Side-chain swaps in a nanobody modelled against a plasmid stabilization protein

The target is a bacterial plasmid stabilization protein. The site comprises its N-terminal strand, neighbouring helices and an acidic loop.

Target sequence: MRVLIFDKSFRRALKRCCKNRPKLQAKVLETLSQLEIDPFSPILKAHKLQGELQGLWSCSVEYDFRIVFYFQKLEDEEEEAIVLVDVDTHDEVY

Starting nanobody: QVQLVESGGGLVQAEGSLRLSCLVSGDDVFLFSTGWYRQAPGKQREFVARISFSGFTLYADSVRGRFTISKDNSKKTLYLQMGSLQPEDTAVYYCRLYDDESYWGQGTQVTVSS

Residues are numbered sequentially along each chain, without an antibody numbering scheme. On the target, the strand carries L4, I5 and F6, preceded by M1, R2 and V3 and followed by D7. The helices contribute K8, R11, L29, L32, S33 and E36, and the acidic loop runs from L74 through E75 and D76 to E77.

All structures and binding effects described here are computed, not measured. Each design is made from, and compared with, the best sequence so far, called the parent sequence.

Design 1. The binder with D99Q is predicted to be comparable to the parent sequence. In CDR3, D99 forms a salt bridge with target R11, and the neutral glutamine replaces it with a hydrogen bond, while binder F32 loses its packing against R11. A negative charge therefore seems dispensable at position 99. The swap is not kept.

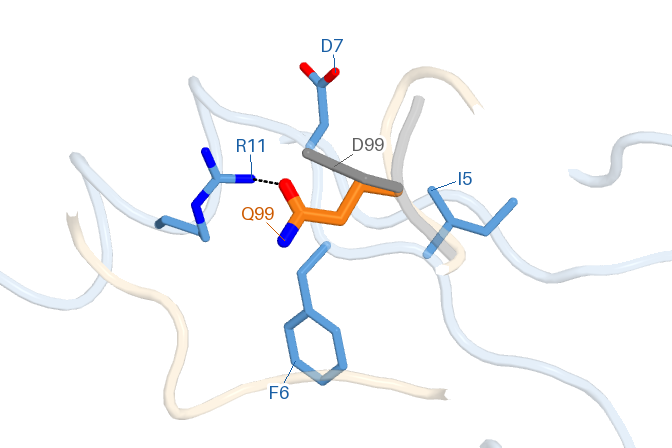
D99Q near target I5, F6, D7 and R11, with the old side chain gray, the new one orange and target residues blue. Throughout, dashed lines are the polar contacts of just the one model drawn; the text counts only contacts that most of the models share.

Design 2. Carrying F53R/F56W/R96I, the modelled complex appears far less stable than that of the parent sequence. In the parent, F53 of CDR2 lies against target L4, F6, L29 and L32, F56 against M1 and I37, and R96 of CDR3 pairs with D76. The variant cannot be placed reliably. Bringing a charge to a hydrophobic patch and removing a salt bridge are both plausible costs, but the swaps cannot be judged separately.

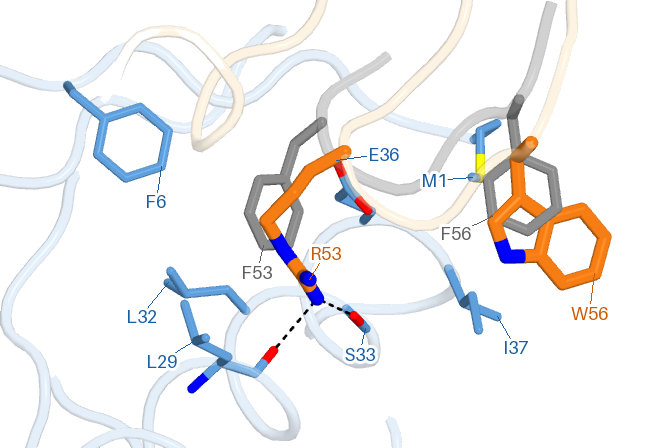
F53R and F56W with target M1, F6, L29, L32, S33, E36 and I37.

Design 3. The swap under evaluation is R96N, and the result is a predicted looser binder than the parent sequence. Shorter and uncharged, asparagine gives up the salt bridge to target D76 and finds no lasting partner. The binder shifts: its F30 and F32 gain packing on target Q25 and L29, while its D28, F32 and R50 lose contacts with K15, R11 and V3, respectively. R96 probably helps fix the orientation by holding the acidic loop.

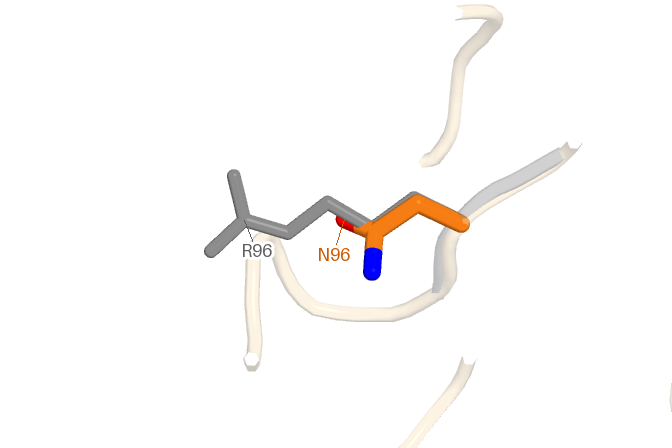
R96N, with the old binder laid onto the new pose and no target residue near enough to draw.

Design 4. With S33P, predicted binding weakens. Binder S33, in CDR1, only grazes target V3, L4 and E36, whereas proline packs against V3, L4 and F6. Binder S54 gains a hydrogen bond to target S33 and binder E101 a salt bridge to K8, but the binder's D28–K15 and Y98–L74 contacts with the target disappear. Proline's rigid ring and missing backbone NH may cost more than the added packing returns.

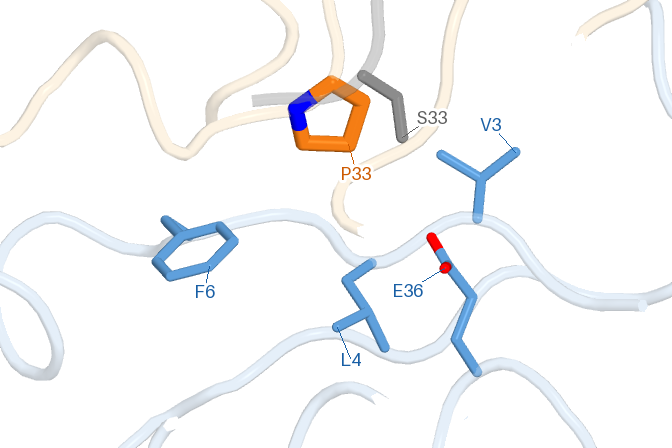
Binder S33P beside target V3, L4, F6 and E36.

Design 5. One would expect the F53S variant to bind more weakly than the parent sequence. Serine still hydrogen-bonds to target E36, but the packing of the phenyl ring on L4, F6, L29 and L32 is gone. This isolated swap suggests that position 53 earns its place by covering the hydrophobic patch between strand and helix.

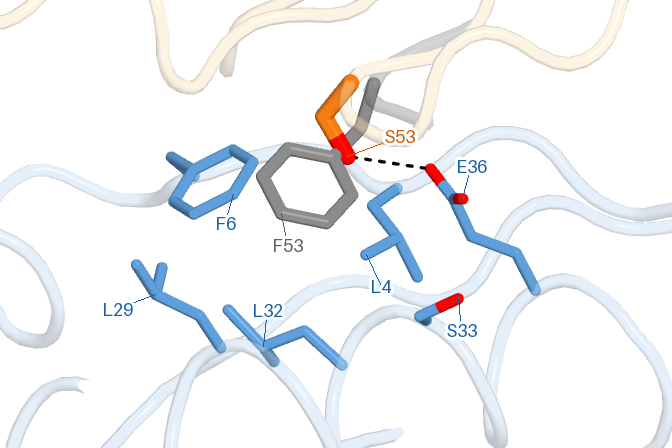
F53S with target L4, F6, L29, L32, S33 and E36.

Design 6. The binder with D28T/L31G/S33N is predicted to be much weaker than the parent sequence. These CDR1 swaps remove the acid that pairs with target K15, delete the leucine resting on F6, and enlarge a residue close to V3, L4 and E36. No dependable binding geometry emerges, so the loss cannot be assigned to any one of them.

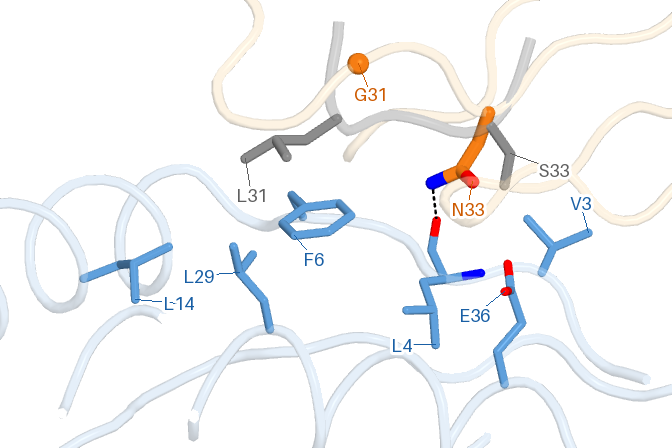
Binder S33N and L31G with target V3, L4, F6, L14, L29 and E36.

Design 7. Carrying S33A, the modelled complex appears more stable than that of the parent sequence. Alanine stays in light contact with target V3 and L4 and no longer brushes E36, while binder D99 loses its salt bridge to R11. These contacts do not explain the gain, although removing a hydroxyl with no hydrogen-bond partner on the target may help beside nonpolar residues. S33A enters the parent sequence.

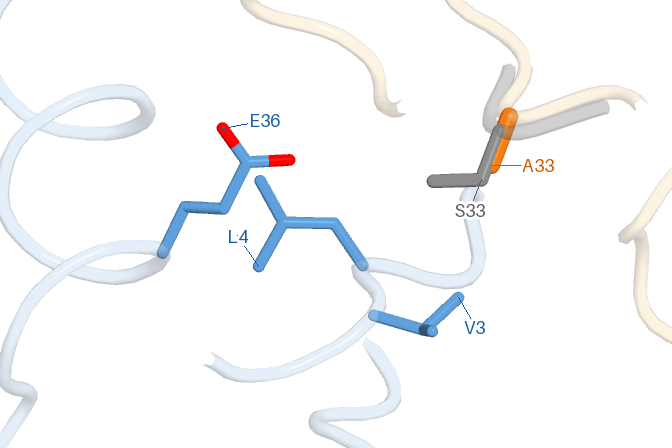
Binder S33A beside target V3, L4 and E36.

Design 8. Here R50S/F53M/D99Y is evaluated, and it gives a far looser predicted binder than the parent sequence. In the parent, R50 of CDR2 packs on target V3 and pairs with E77, F53 covers the hydrophobic patch and target S33, and D99 only skims I5, F6 and R11. The variant has no trustworthy placement. Losing the arginine, trading a ring for flexible methionine and adding bulk at 99 could each contribute.

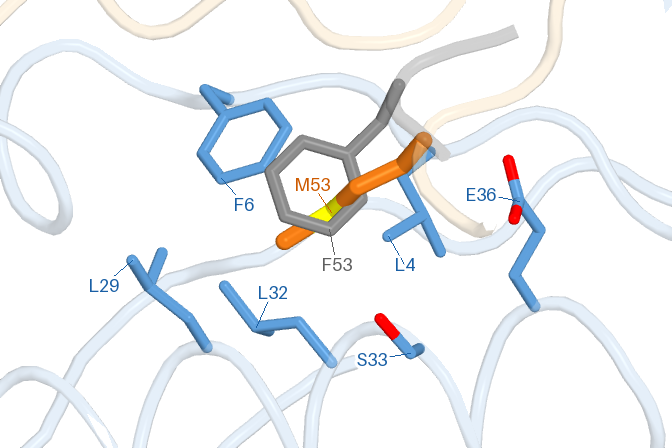
F53M with target L4, F6, L29, L32, S33 and E36.

Design 9. With L31G alone, computed binding weakens. Binder L31 packs on target F6, and glycine makes no persistent contact in its place. In this parent sequence the leucine appears to supply useful hydrophobic cover, and glycine may also loosen CDR1.

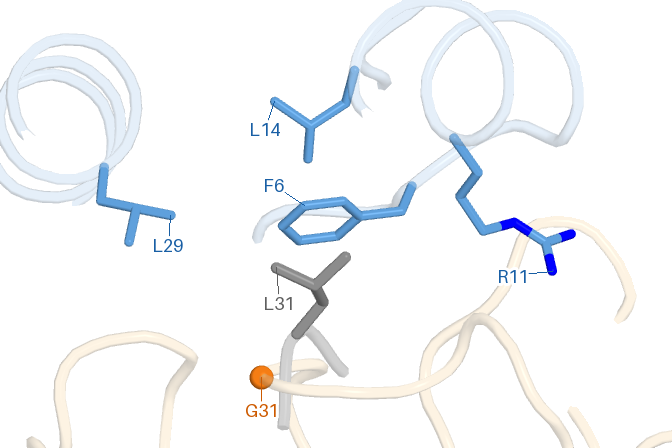
L31G with target F6, R11, L14 and L29.

Design 10. One would expect the A33W variant to bind far more weakly than the parent sequence. The alanine sits just within reach of target V3 and L4, and with tryptophan there the complex cannot be modelled with confidence. Taken with the serine and proline results, this suggests a tight space best suited to a small nonpolar residue with an ordinary backbone.

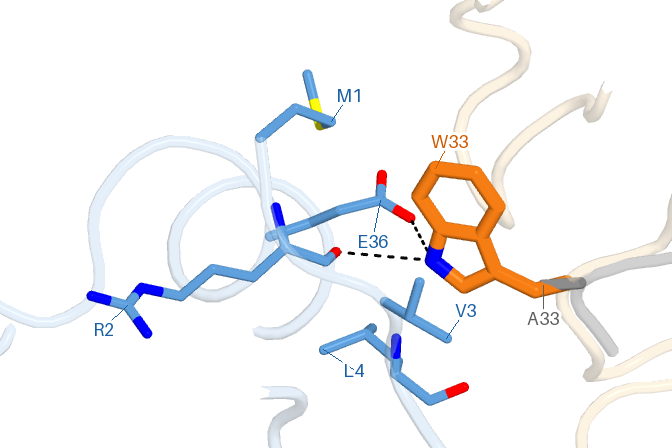
Binder A33W with target M1, R2, V3, L4 and E36.

Design 11. The binder with S52Y is predicted to be much stronger than the parent sequence. In CDR2, S52 offers a hydrogen bond to target E36. Tyrosine gives this up and instead packs against M1, R2, V3 and E36, while binder D100 stops packing on D7. The broad ring probably fills room along the target's N-terminus that serine leaves empty, and parting the two aspartates may also ease repulsion. S52Y is carried forward.

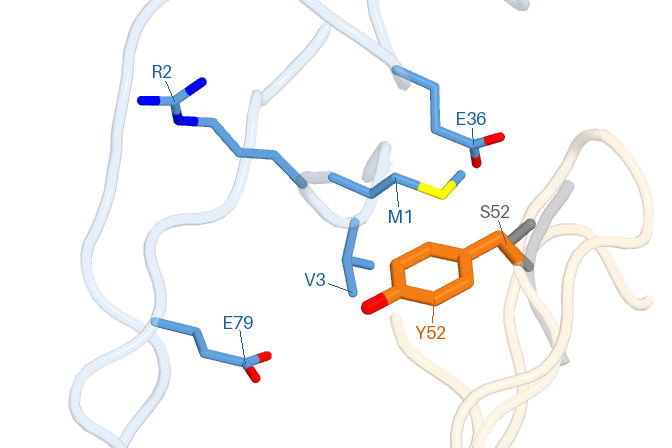
S52Y with target M1, R2, V3, E36 and E79.

Design 12. Carrying Y52R, the modelled complex appears far less stable than that of the parent sequence. Arginine retains packing on target M1 and E36 and adds a salt bridge to E79, but no longer covers R2 and V3. Binder D28 also loses target K15. The position seems to reward a flat aromatic surface more than length or charge pairing.

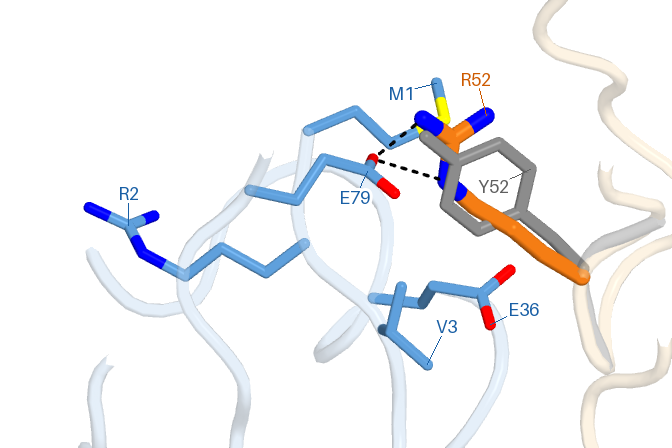
Y52R with target M1, R2, V3, E36 and E79.

Design 13. The swap evaluated is S54K, and the resulting binder is predicted to be much looser than the parent sequence. Binder S54, in CDR2, packs on target S33 and hydrogen-bonds to E36 through both backbone and side chain. Lysine keeps the packing and the backbone bond but loses the side-chain bond, and the salt bridge from binder D28 to K15 is absent. Despite its opposite charge, lysine forms no salt bridge with E36, perhaps because it is too long.

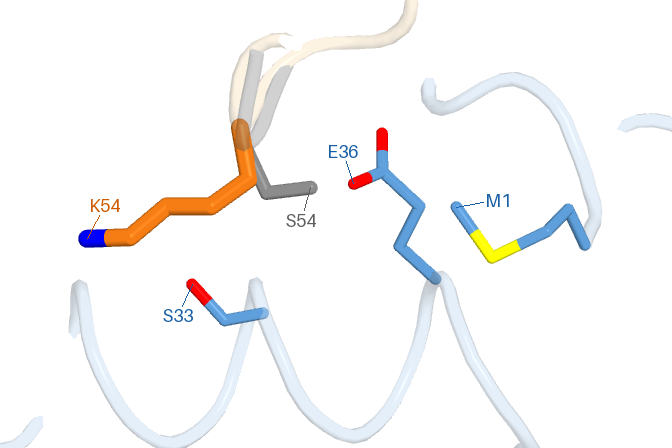
S54K with target M1, S33 and E36.

Design 14. With S54N, predicted binding weakens, though less than with lysine. Asparagine preserves the backbone and side-chain hydrogen bonds to target E36 but loses the packing on target S33. Binder D100 returns against the like-charged D7, and binder D28 again loses K15. Serine appears to suit position 54 because it combines hydrogen bonding with a compact fit against the helix.

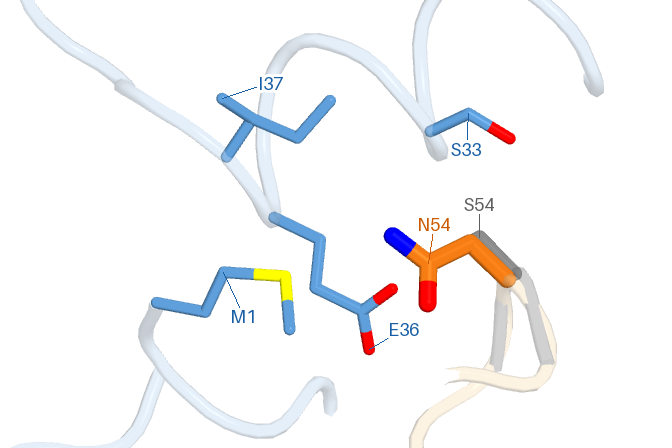
S54N with target M1, S33, E36 and I37.

Design 15. One would expect the L31G/Y98F/D99S variant to bind more tightly than the parent sequence. In CDR3, Y98 packs only on target V3, whereas F98 also reaches I5 and L74. D99 merely grazes I5 and F6, whereas S99 makes a backbone-to-backbone hydrogen bond with F6, as in strand pairing. L31 has no stable contact in this parent, which may be why glycine, just brushing F6, is tolerated here unlike in design 9. Binder D27 gains a salt bridge to R11 as D28 loses its own to K15. In the framework, Y37 gains packing on target D76 and R45 pairs with E75. A closer fit of CDR3 along the strand is a plausible explanation, but no single swap can be credited. All three enter the parent sequence.

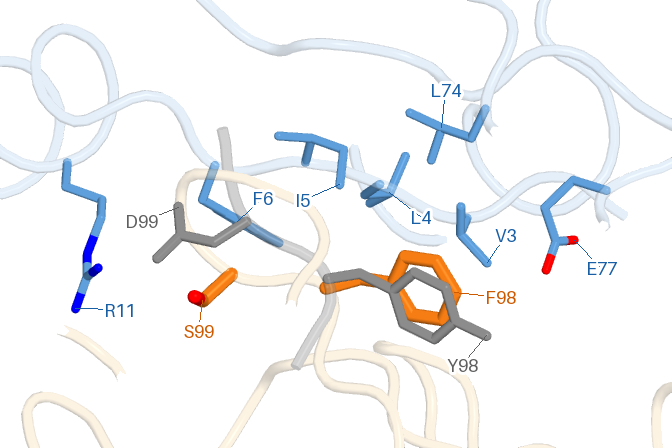
Y98F and D99S with target V3, L4, I5, F6, R11, L74 and E77.

Design 16. The binder with G31R/D100S/S102F is predicted to be far weaker than the parent sequence. D100 now packs against target K8 and forms a salt bridge with it, whereas serine only skims I5 and D7. R31 brushes Q25 and L29 instead of F6, and F102 loses the slight contact of S102 with I5 and L74. Binder D27 and R45 lose their salt bridges to R11 and E75, and F98 trades packing on I5 for E77. The lost charge pairs are a likely cost, though the swaps are not separated.

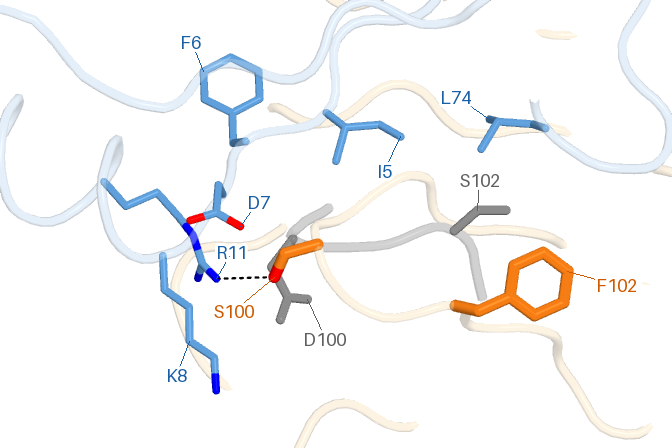
D100S and S102F with target I5, F6, D7, K8, R11 and L74.

Design 17. Carrying F56S, the modelled complex appears about as stable as that of the parent sequence. Packing of this CDR2 residue on target M1 dwindles to a light touch, and framework W104 loses its hydrogen bond and packing with E75. These contacts seem peripheral, possibly because binder Y52 also covers M1. The parent sequence retains F56.

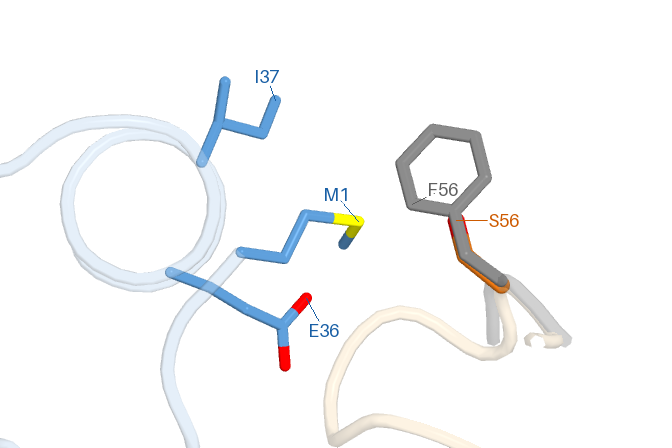
F56S with target M1, E36 and I37.

Design 18. The swap under evaluation is R50N, and it yields a far looser predicted binder than the parent sequence. R50 lays its long side chain on target V3 and pairs its charged tip with E77. Asparagine has neither the reach nor the charge, and the variant finds no reliable position on the target. Arginine thus appears to be an anchor linking the N-terminal segment and the acidic loop.

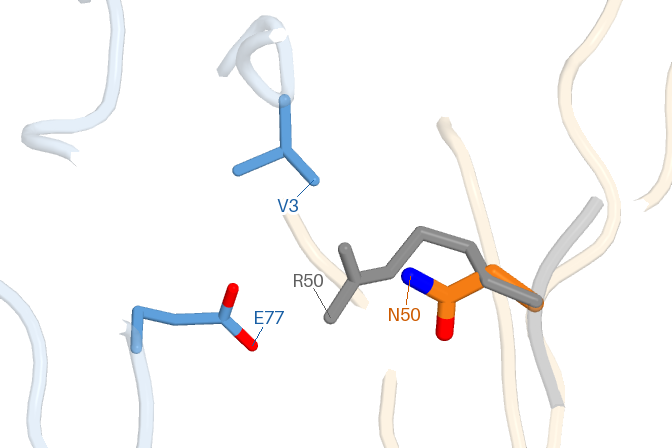
R50N near target V3 and E77, with the variant laid onto the earlier design's pose.

The best overall is design 15, which differs from the start by L31G/S33A/S52Y/Y98F/D99S. Its interface is modelled with confidence, and it is predicted to bind far better than the starting nanobody.

Final sequence: QVQLVESGGGLVQAEGSLRLSCLVSGDDVFGFATGWYRQAPGKQREFVARIYFSGFTLYADSVRGRFTISKDNSKKTLYLQMGSLQPEDTAVYYCRLFSDESYWGQGTQVTVSS

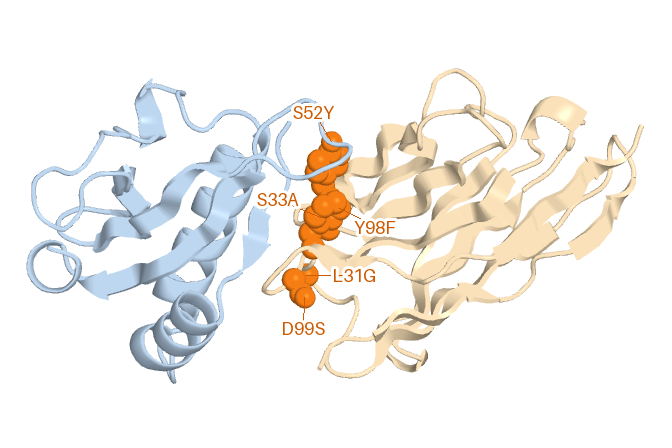
The whole final complex, with the target pale blue, the binder pale orange and side chains that differ from the start as orange spheres.

For this target, the predictions favor aromatic cover of the N-terminal region, with arginines holding the acidic loop. Binder F53 covers target L4, F6, L29 and L32, and Y52 lies along M1, R2 and E36. Binder R50 and R96 both pair with E77 in the final model, supported by framework contacts with E75 and D76. Small residues are preferred close to the target: alanine at binder position 33 and a hydrogen-bonding serine at 54.

Supported only by combined swaps are F98 on target V3, I5 and L74, S99 against the backbone of F6, and the acidic D100 opposite K8. Position 56 tolerates serine, and the value of leucine at 31 appears to depend on the rest of the interface.

The predictions disfavor proline or tryptophan at binder position 33, arginine or serine in place of Y52, serine at 53, longer side chains at 54, and short neutral replacements for R50 or R96. An added contact or salt bridge is not in itself a predicted gain when it costs existing packing.